Editing a nanobody against a CENP-V/GFA domain-containing protein

The surface that the nanobody covered on its target, a CENP-V/GFA domain-containing protein, was a patch of mixed charge built from strands, short helical segments and loops. No measured binding data entered this account: structures and outcomes alike were predicted.

Target sequence: MMTFRGSCLCGEVAFEVDGPFDKFLNCHCSRCRKASGTAHSCEVVVKADALRWLQGEDLVTRFDLPRARSFATAFCNRCGSPLPHLTRSGREAIIPAGGFDQPLGAAPDRHVHWATRADWYVHGERLLIED

Starting nanobody: QVQLQESGGGLVQAGGSLRLSCAVSGSTSNILRTDWYRQAPGKQRELVASLGSSGRIRYADSVKGRFTITRDNAKNTVYLQMNSLKPEDTAVYYCHAFALLGSRTANAVHYWGQGTQVTVSS

Here is the predicted structure of the unmutated complex.
């Protein structure tokens, strides 16, 4: 069994996730765009029992969107970095993929909510690559 | 809302065996994971074994092949069978639960038992 460590930008929060991952995807819904501040979320989904907090759990702030059936975010209350959160049912954990501190050996395999993607999102290799 | 009570600790010779028990009561359907941790004097507490509600099991490298975690659902009890004990296994062993705070909330909480001493003599 592989385990994967992650942390927030300031390093005060650390977590560990047991593989394998149930899902690895990009979500283009408007809530995910607002929550991430970018064109889409990039998230790993695992069973809730696969998530272990190693350090700083008391610095994690959860926000449940009041009018949503099942939308939440979590972040480090010192540095603002997105962090794992449990789904509302408590059965799964949603992990922002950018928080991992090591190679995953896996990549997102789908886009979801494609119809609501940002009009400025560039799909494919049209962007210049700089250093 | 969840209570944990350890038992089964004691003094044992190197190479011997012990079985620790963690009796779990209260709102047991809210438990996501039950773990055994240990803490030796002057050391940080470390994970020994983990049993998830999904059936996921994990062991610390130092105990793999020697320790086994199991659950008896009828008794709401989680066991740690410790074989081939070494002096380095001497510690206070704690039962831990990672659980949801209540129904229809994703706020997780930690419950700890009081601990049970395991001493392995050479």
């Amino acid at each position: 069994m592989m385990t994967f460590r992650g942390s927030c930008l300031c390093g005060e929060v650390a977590f560990e996730v047991d593989g394998p991952f149930d899902k690895f995807l990009n979500c283009h819904c408007s809530r995910c765009r607002k929550a991430s501040g970018t064109a889409h979320s990039c998230e790993v989904v695992v069973k809730a029992d696969a998530l272990r907090w190693l350090q700083g759990e008391d610095l994690v702030t959860r926000f449940d969107l009041p009018r949503a059936r099942s939308f939440a975010t979590a972040f480090c209350n010192r540095c603002g970095s997105p962090l794992p959160h449990l789904t509302r049912s408590g059965r799964e954990a949603i992990i922002p993929a950018g928080g991992f501190d090591q190679p995953l050996g896996a990549a997102p395999d789908r886009h979801v909510h494609w119809a609501t993607r940002a009009d400025w999102y560039v799909h494919g290799e049209r962007l210049l690559i700089e250093d | 809302q969840v209570q944990l009570q350890e038992s089964g600790g004691g003094l044992v010779q190197a190479g011997g065996s012990l079985r620790l028990s963690c009796a779990v009561s209260g709102s047991t359907s809210n438990i996501l994971r039950t773990d055994w941790y240990r803490q030796a004097p002057g050391k940080q507490r470390e994970l020994v074994a983990s049993l998830g509600s999904s059936g996921r099991i994990r062991y610390a490298d130092s105990v793999k092949g020697r320790f086994t975690i199991t659950r008896d659902n009828a008794k709401n009890t989680v066991y740690l069978q410790m074989n081939s004990l070494k002096p380095e296994d001497t510690a206070v062993y704690y039962c831990h639960a990672f659980a949801l705070l209540g129904s229809r909330t994703a706020n997780a909480v930690h419950y700890w038992g009081q601990g049970t001493q395991v001493t392995v003599s050479s």

Residues are numbered sequentially along each chain, not by an antibody scheme. The starting interface centred on target Arg52 and Asp49. Arg52 formed a salt bridge with binder Asp35, hydrogen-bonded to binder Tyr37 and Ser50, and lay against binder Arg33 and Leu47. Asp49 was held by binder Arg33 in CDR1 and by Ser53, Ser54 and Arg56 in CDR2. The binder's CDR3 reached target Glu57, Arg88 and Gly90. Each candidate was made from the best design so far and compared with it, and its edits were kept only if it ranked better.

1. L32I with G52H ranked far worse than the starting design. Binder Leu32 in CDR1 had rested on target Ala48, while Gly52 in CDR2 had grazed target Asp49. The candidate could not be placed reliably on the target. A histidine ring may have crowded the space left by glycine, but the two edits could not be judged separately.

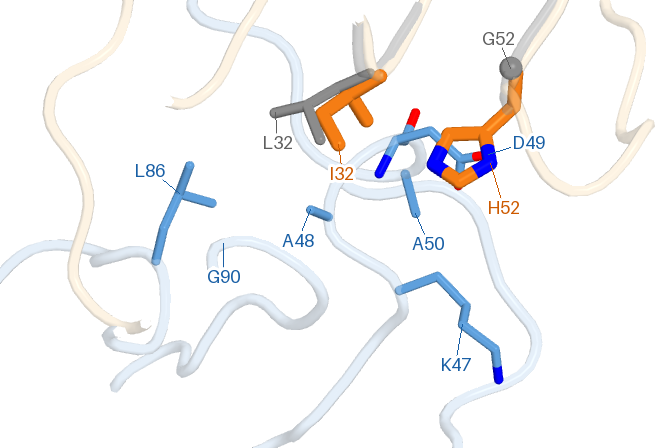
L32I and G52H laid onto the earlier pose near target Ala48 and Asp49, with old side chains gray, new ones orange and target residues blue. Dashes in these pictures mark polar contacts in a single prediction; the discussion ignores those that don't recur across predictions.

2. G55D with T105S was computed to be favorable, and both edits were carried forward. Binder position 55 in CDR2 only brushed target Asp49, before and after, and position 105 in CDR3 made no lasting contact as either threonine or serine. The contacts did not explain the gain.

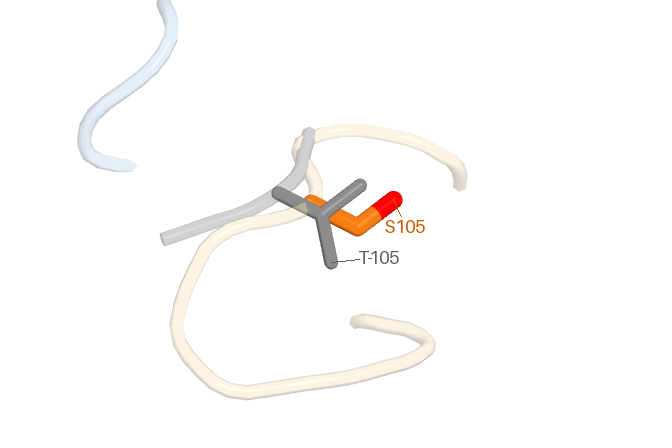
T105S, with no target residue near enough to be drawn.

3. D35P, G52A and S53R together were strongly disfavored by the calculation. Binder Asp35 had paired with target Arg52, Gly52 had sat at the edge of target Asp49, and the backbone of Ser53 had hydrogen-bonded to that aspartate. No dependable complex emerged. Proline cannot form the salt bridge and can distort a strand, making it a plausible but unproven cause.

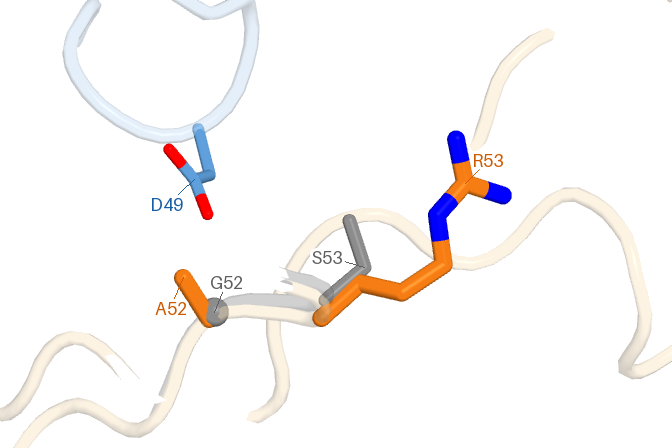
S53R and G52A superimposed on the earlier pose beside target Asp49.

4. F98Y ranked worse. Binder Phe98 in CDR3 had lightly touched target Ala48, Leu51, Trp53 and Glu57, and tyrosine added hydrogen bonds to the last two. However, binder Arg33 traded its hydrogen bond to the target Asp49 backbone for simple packing, and binder His110 stopped packing against Glu57. The new hydroxyl apparently did not repay the disturbance around it.

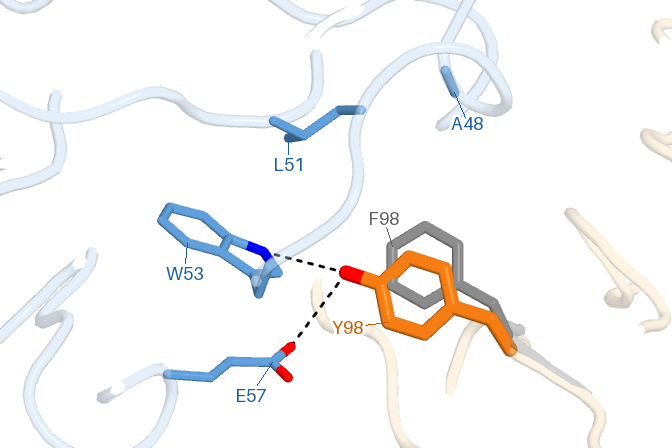
F98Y among target Ala48, Leu51, Trp53 and Glu57.

5. L32N with R56N was much less likely to bind, by the model. Binder Leu32 had contacted target Ala48. Binder Arg56 had lain across target Asp18, Asp49 and Ala50, forming a salt bridge with Asp49 and a hydrogen bond to the Gly19 backbone. Asparagine offers neither leucine's nonpolar surface nor arginine's reach and charge, so either edit could have contributed. The candidate's placement was too uncertain to say more.

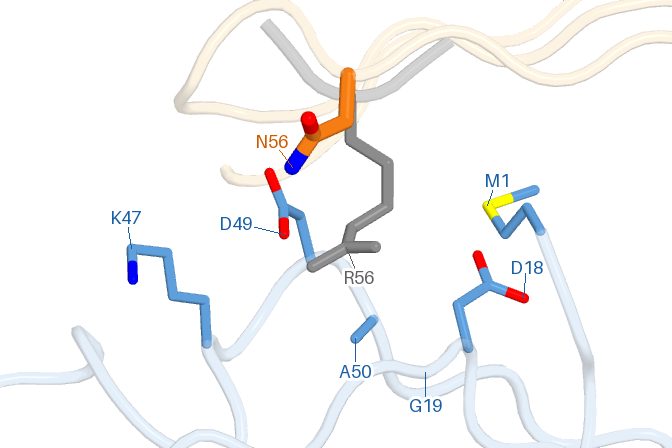
R56N laid onto the earlier pose near target Asp18, Gly19, Asp49 and Ala50.

6. R33Y, S53T and S54R were computed to be highly unfavorable as a set. Binder Arg33 had hydrogen-bonded to the backbone of target Asp49 and Leu51, and both serines had bonded to Asp49. The model settled on no clear arrangement. All three edits altered the network around one aspartate, which suggested that this region was sensitive to change.

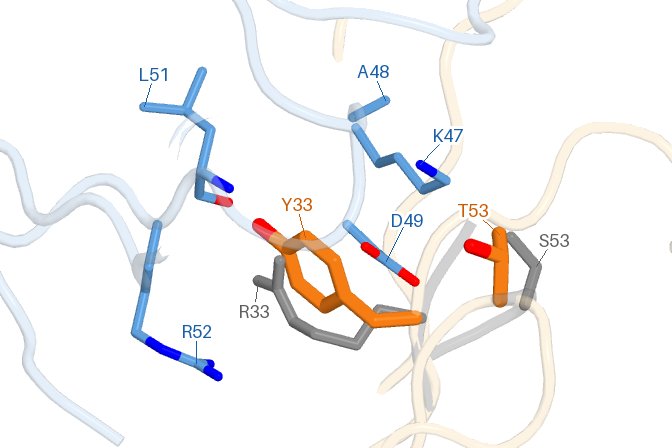
R33Y and S53T overlaid on the earlier pose by target Asp49, Leu51 and Arg52.

7. S54G, I57V and R58S ranked far worse. Binder Ser54 had bonded to target Asp49 through both backbone and side chain, and Ile57 had skimmed target Met1. Binder Arg58 had touched Met1 and formed salt bridges with target Glu16 and Asp18. The new contacts could not be trusted, but removing a hydroxyl and a positive charge probably left these acidic residues short of partners.

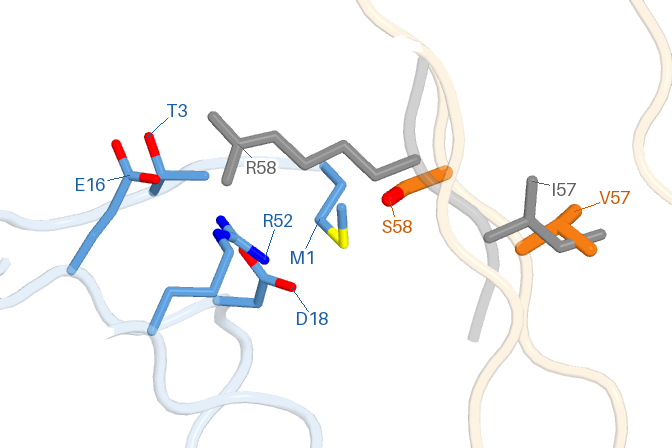
R58S and I57V with target Met1, Glu16, Asp18 and Arg52.

8. S53H, L100T and A106F were disfavored by the calculation. Binder His53 kept the backbone hydrogen bond to target Asp49. In CDR3, Leu100 had leaned on target Gly90, whereas threonine only grazed target Leu86. Binder Ala106 had contacted target Leu86 and Arg88; phenylalanine instead met Arg62, Asp64 and Arg88, and binder Asn107 also came against Arg62. This added packing may have failed to offset the lost leucine contact, although no edit was isolated.

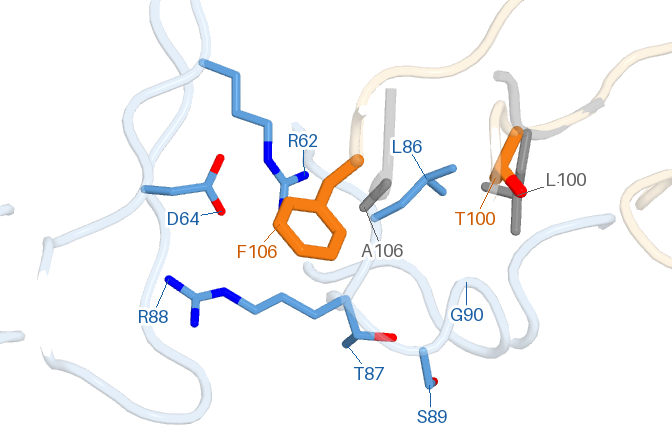
A106F and L100T near target Arg62, Asp64, Leu86, Arg88 and Gly90.

9. A106G ranked better and joined the best design so far. The binder gave up alanine's packing against target Leu86 and Arg88, and the backbone of Gly106 hydrogen-bonded to target Arg62. Glycine allows backbone angles that other residues resist, so it probably let CDR3 turn its main chain toward the arginine.

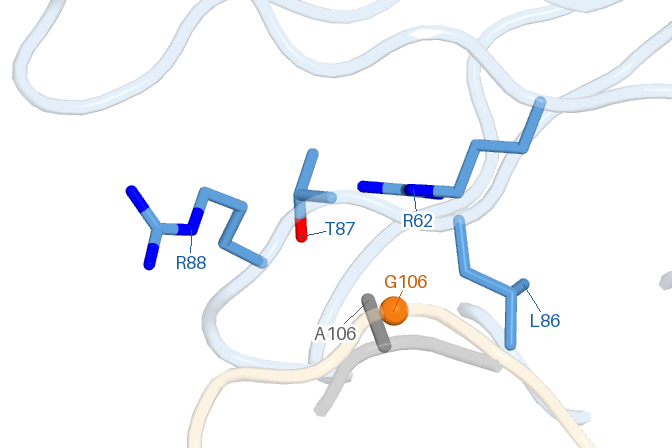
A106G beside target Arg62, Leu86, Thr87 and Arg88.

10. L32Y, R33K and S53A made the candidate far less likely to bind, by the model. The original binder residues had supplied packing against target Ala48 and hydrogen bonds to target Asp49 and Leu51, and no reliable complex replaced them. Lysine keeps arginine's charge but lacks its broad array of hydrogen-bond donors. That difference, or the bulk of Tyr32, may have mattered.

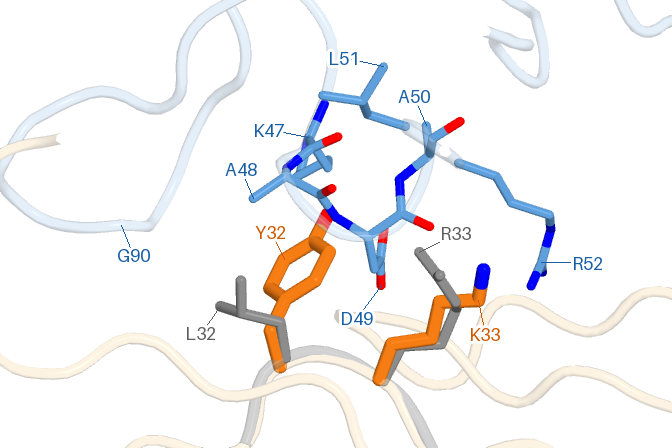
R33K and L32Y set onto the earlier pose near target Ala48, Asp49, Leu51 and Arg52.

11. G106D was computed to be strongly unfavorable. Binder Gly106 had bonded through its backbone to target Arg62, and with aspartate the nanobody's position became uncertain. An acid might seem suited to a site near target Arg62 and Arg88, but target Asp64 was also nearby. Small size and backbone freedom appeared to matter more here than charge pairing.

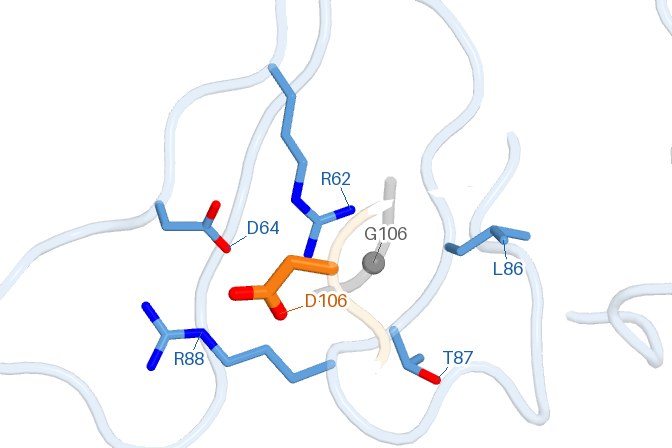
G106D with target Arg62, Asp64 and Arg88.

12. S53R, R104Y and N107K were favored by the calculation, and all three were kept. Binder Arg104 had placed its positive charge close to target Arg88. Tyrosine removed that likely repulsion, lay against target Arg88 and Ser89, and bonded to Arg88 through its own backbone. Binder Lys107 packed against target Arg62, which asparagine had only brushed, and Gly106 gained a backbone-to-backbone hydrogen bond with Arg88. Binder Arg53 retained the backbone bond to target Asp49, while Leu32 left target Ala48. The closer fit of CDR3 was the likeliest explanation, though no single edit could be credited. The result also suggested that S53R had not been the main problem in candidate 3.

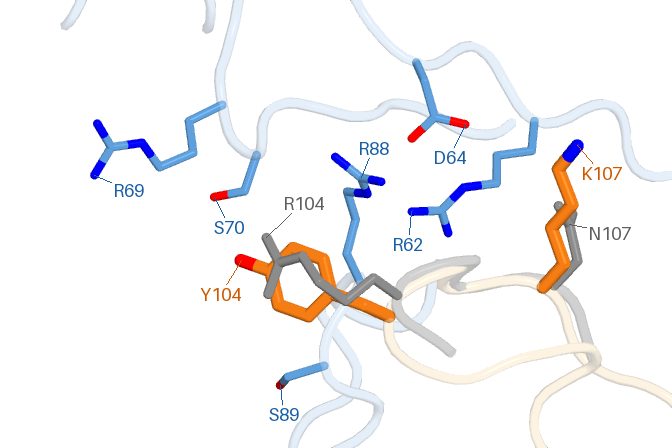
R104Y and N107K near target Arg62, Asp64, Arg88 and Ser89.

13. S54D with S105G ranked worse. Binder Ser54 had touched target Lys47 and hydrogen-bonded to target Asp49; aspartate lost these contacts and set one negative charge beside another. Binder Gly105 kept the main-chain bond that Ser105 had by now formed with target Arg88, but Tyr104 and Gly106 lost their bonds to that residue. Tyr104 also left target Ser89, while binder Leu32 regained target Ala48. Repulsion in CDR2 and a looser CDR3 were both plausible causes.

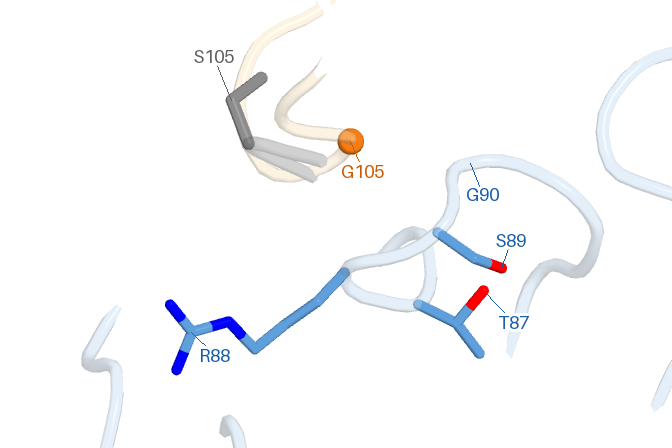
S105G alongside target Thr87, Arg88, Ser89 and Gly90.

14. L32N alone was heavily disfavored by the calculation. Binder Leu32 had been resting on target Gly90, and asparagine hydrogen-bonded to that residue's backbone instead. Elsewhere, binder Arg33 lost its bond to the target Asp49 backbone, and Tyr104 lost its packing against target Ser89. Leucine's nonpolar bulk seemed to help seat the binding loops in a way that a new polar contact could not.

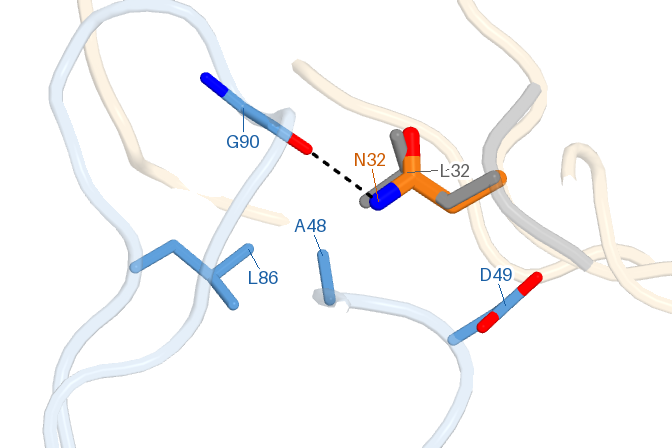
L32N among target Ala48, Asp49, Leu86 and Gly90.

15. R58H, Y104F and G106E ranked far worse. Binder Arg58 had paired with target Glu16 and Asp18, Tyr104 had engaged target Arg88 and Ser89, and Gly106 had bonded to target Arg62 and Arg88. The candidate had no well-defined binding mode. Histidine probably could not maintain the salt bridges, and glutamate at 106 recalled the aspartate of candidate 11. The value of the tyrosine hydroxyl remained unknown.

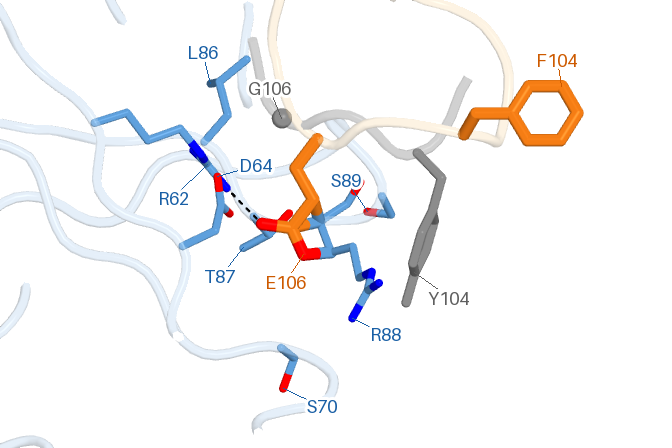
G106E and Y104F by target Arg62, Asp64, Arg88 and Ser89.

16. R33Y on its own was much less likely to bind, by the model. Binder Tyr33 packed against target Asp49 and Arg52 but lacked arginine's hydrogen bonds to the Asp49 and Leu51 backbone. Binder Tyr37 also lost its bond to Arg52, and Tyr104 and Ser105 lost theirs to target Arg88, although Leu32 regained target Ala48. The bonds made by Arg33 apparently outweighed the cost of sitting near another positive charge.

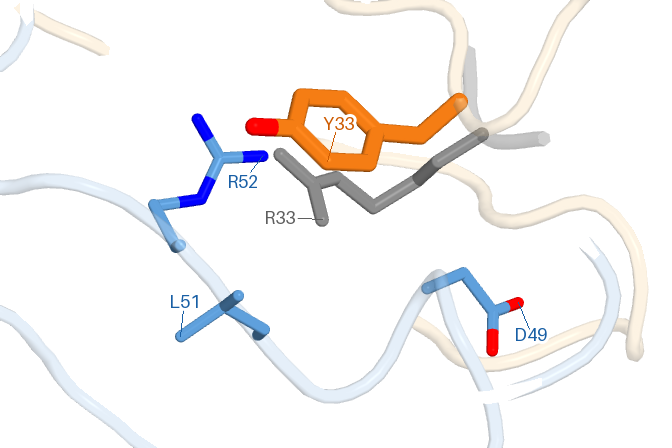
R33Y with target Asp49, Leu51 and Arg52.

17. R53L, Y104I and G106A were computed to be very unfavorable. Binder Leu53 preserved the backbone bond to target Asp49. In CDR3, Ile104 scarcely reached target Arg88, and Ala106 packed against target Leu86 and Arg88 in place of glycine's hydrogen bonds. Binder Ser105 lost its bond to Arg88, and Lys107 came away from target Arg62. These losses pointed to the CDR3 edits without distinguishing between them.

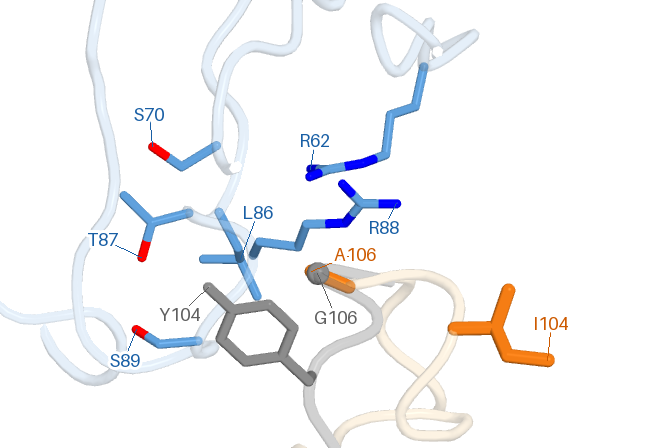
G106A and Y104I near target Arg62, Leu86, Arg88 and Ser89.

The best design overall was candidate 12, which carried S53R, G55D, R104Y, T105S, A106G and N107K. It ranked far better than the starting nanobody, and its interface was predicted with confidence.

Final nanobody: QVQLQESGGGLVQAGGSLRLSCAVSGSTSNILRTDWYRQAPGKQRELVASLGRSDRIRYADSVKGRFTITRDNAKNTVYLQMNSLKPEDTAVYYCHAFALLGSYSGKAVHYWGQGTQVTVSS

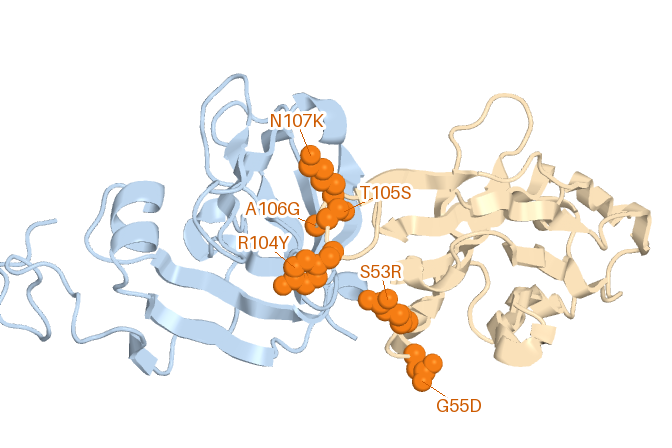
The whole final complex, with the target pale blue, the binder pale orange and side chains that differ from the start as orange spheres.

Against this target, the predictions favored a binder that preserved the polar network around target Asp49 and Arg52. Arginine at binder position 33 bonded to the target backbone, and nonpolar leucine suited position 32; single edits supported both choices. The favored designs also kept binder Asp35 opposite target Arg52, the Ser54 hydroxyl on target Asp49, Arg56 and Arg58 facing the target's acidic residues, and Leu100 on target Gly90, though these positions were changed only in combinations. Binder position 53 worked through its backbone and kept that bond with several different side chains.

In CDR3, the predictions favored a main chain lying close to target Arg62 and Arg88, with glycine at 106 and, on less direct evidence, an uncharged aromatic residue at 104, serine at 105 and lysine at 107. They argued against an acid at 106 and probably at 54, against shortening the arginines at 56 and 58, and against gaining hydrogen bonds at 32 or 98 at the expense of established contacts.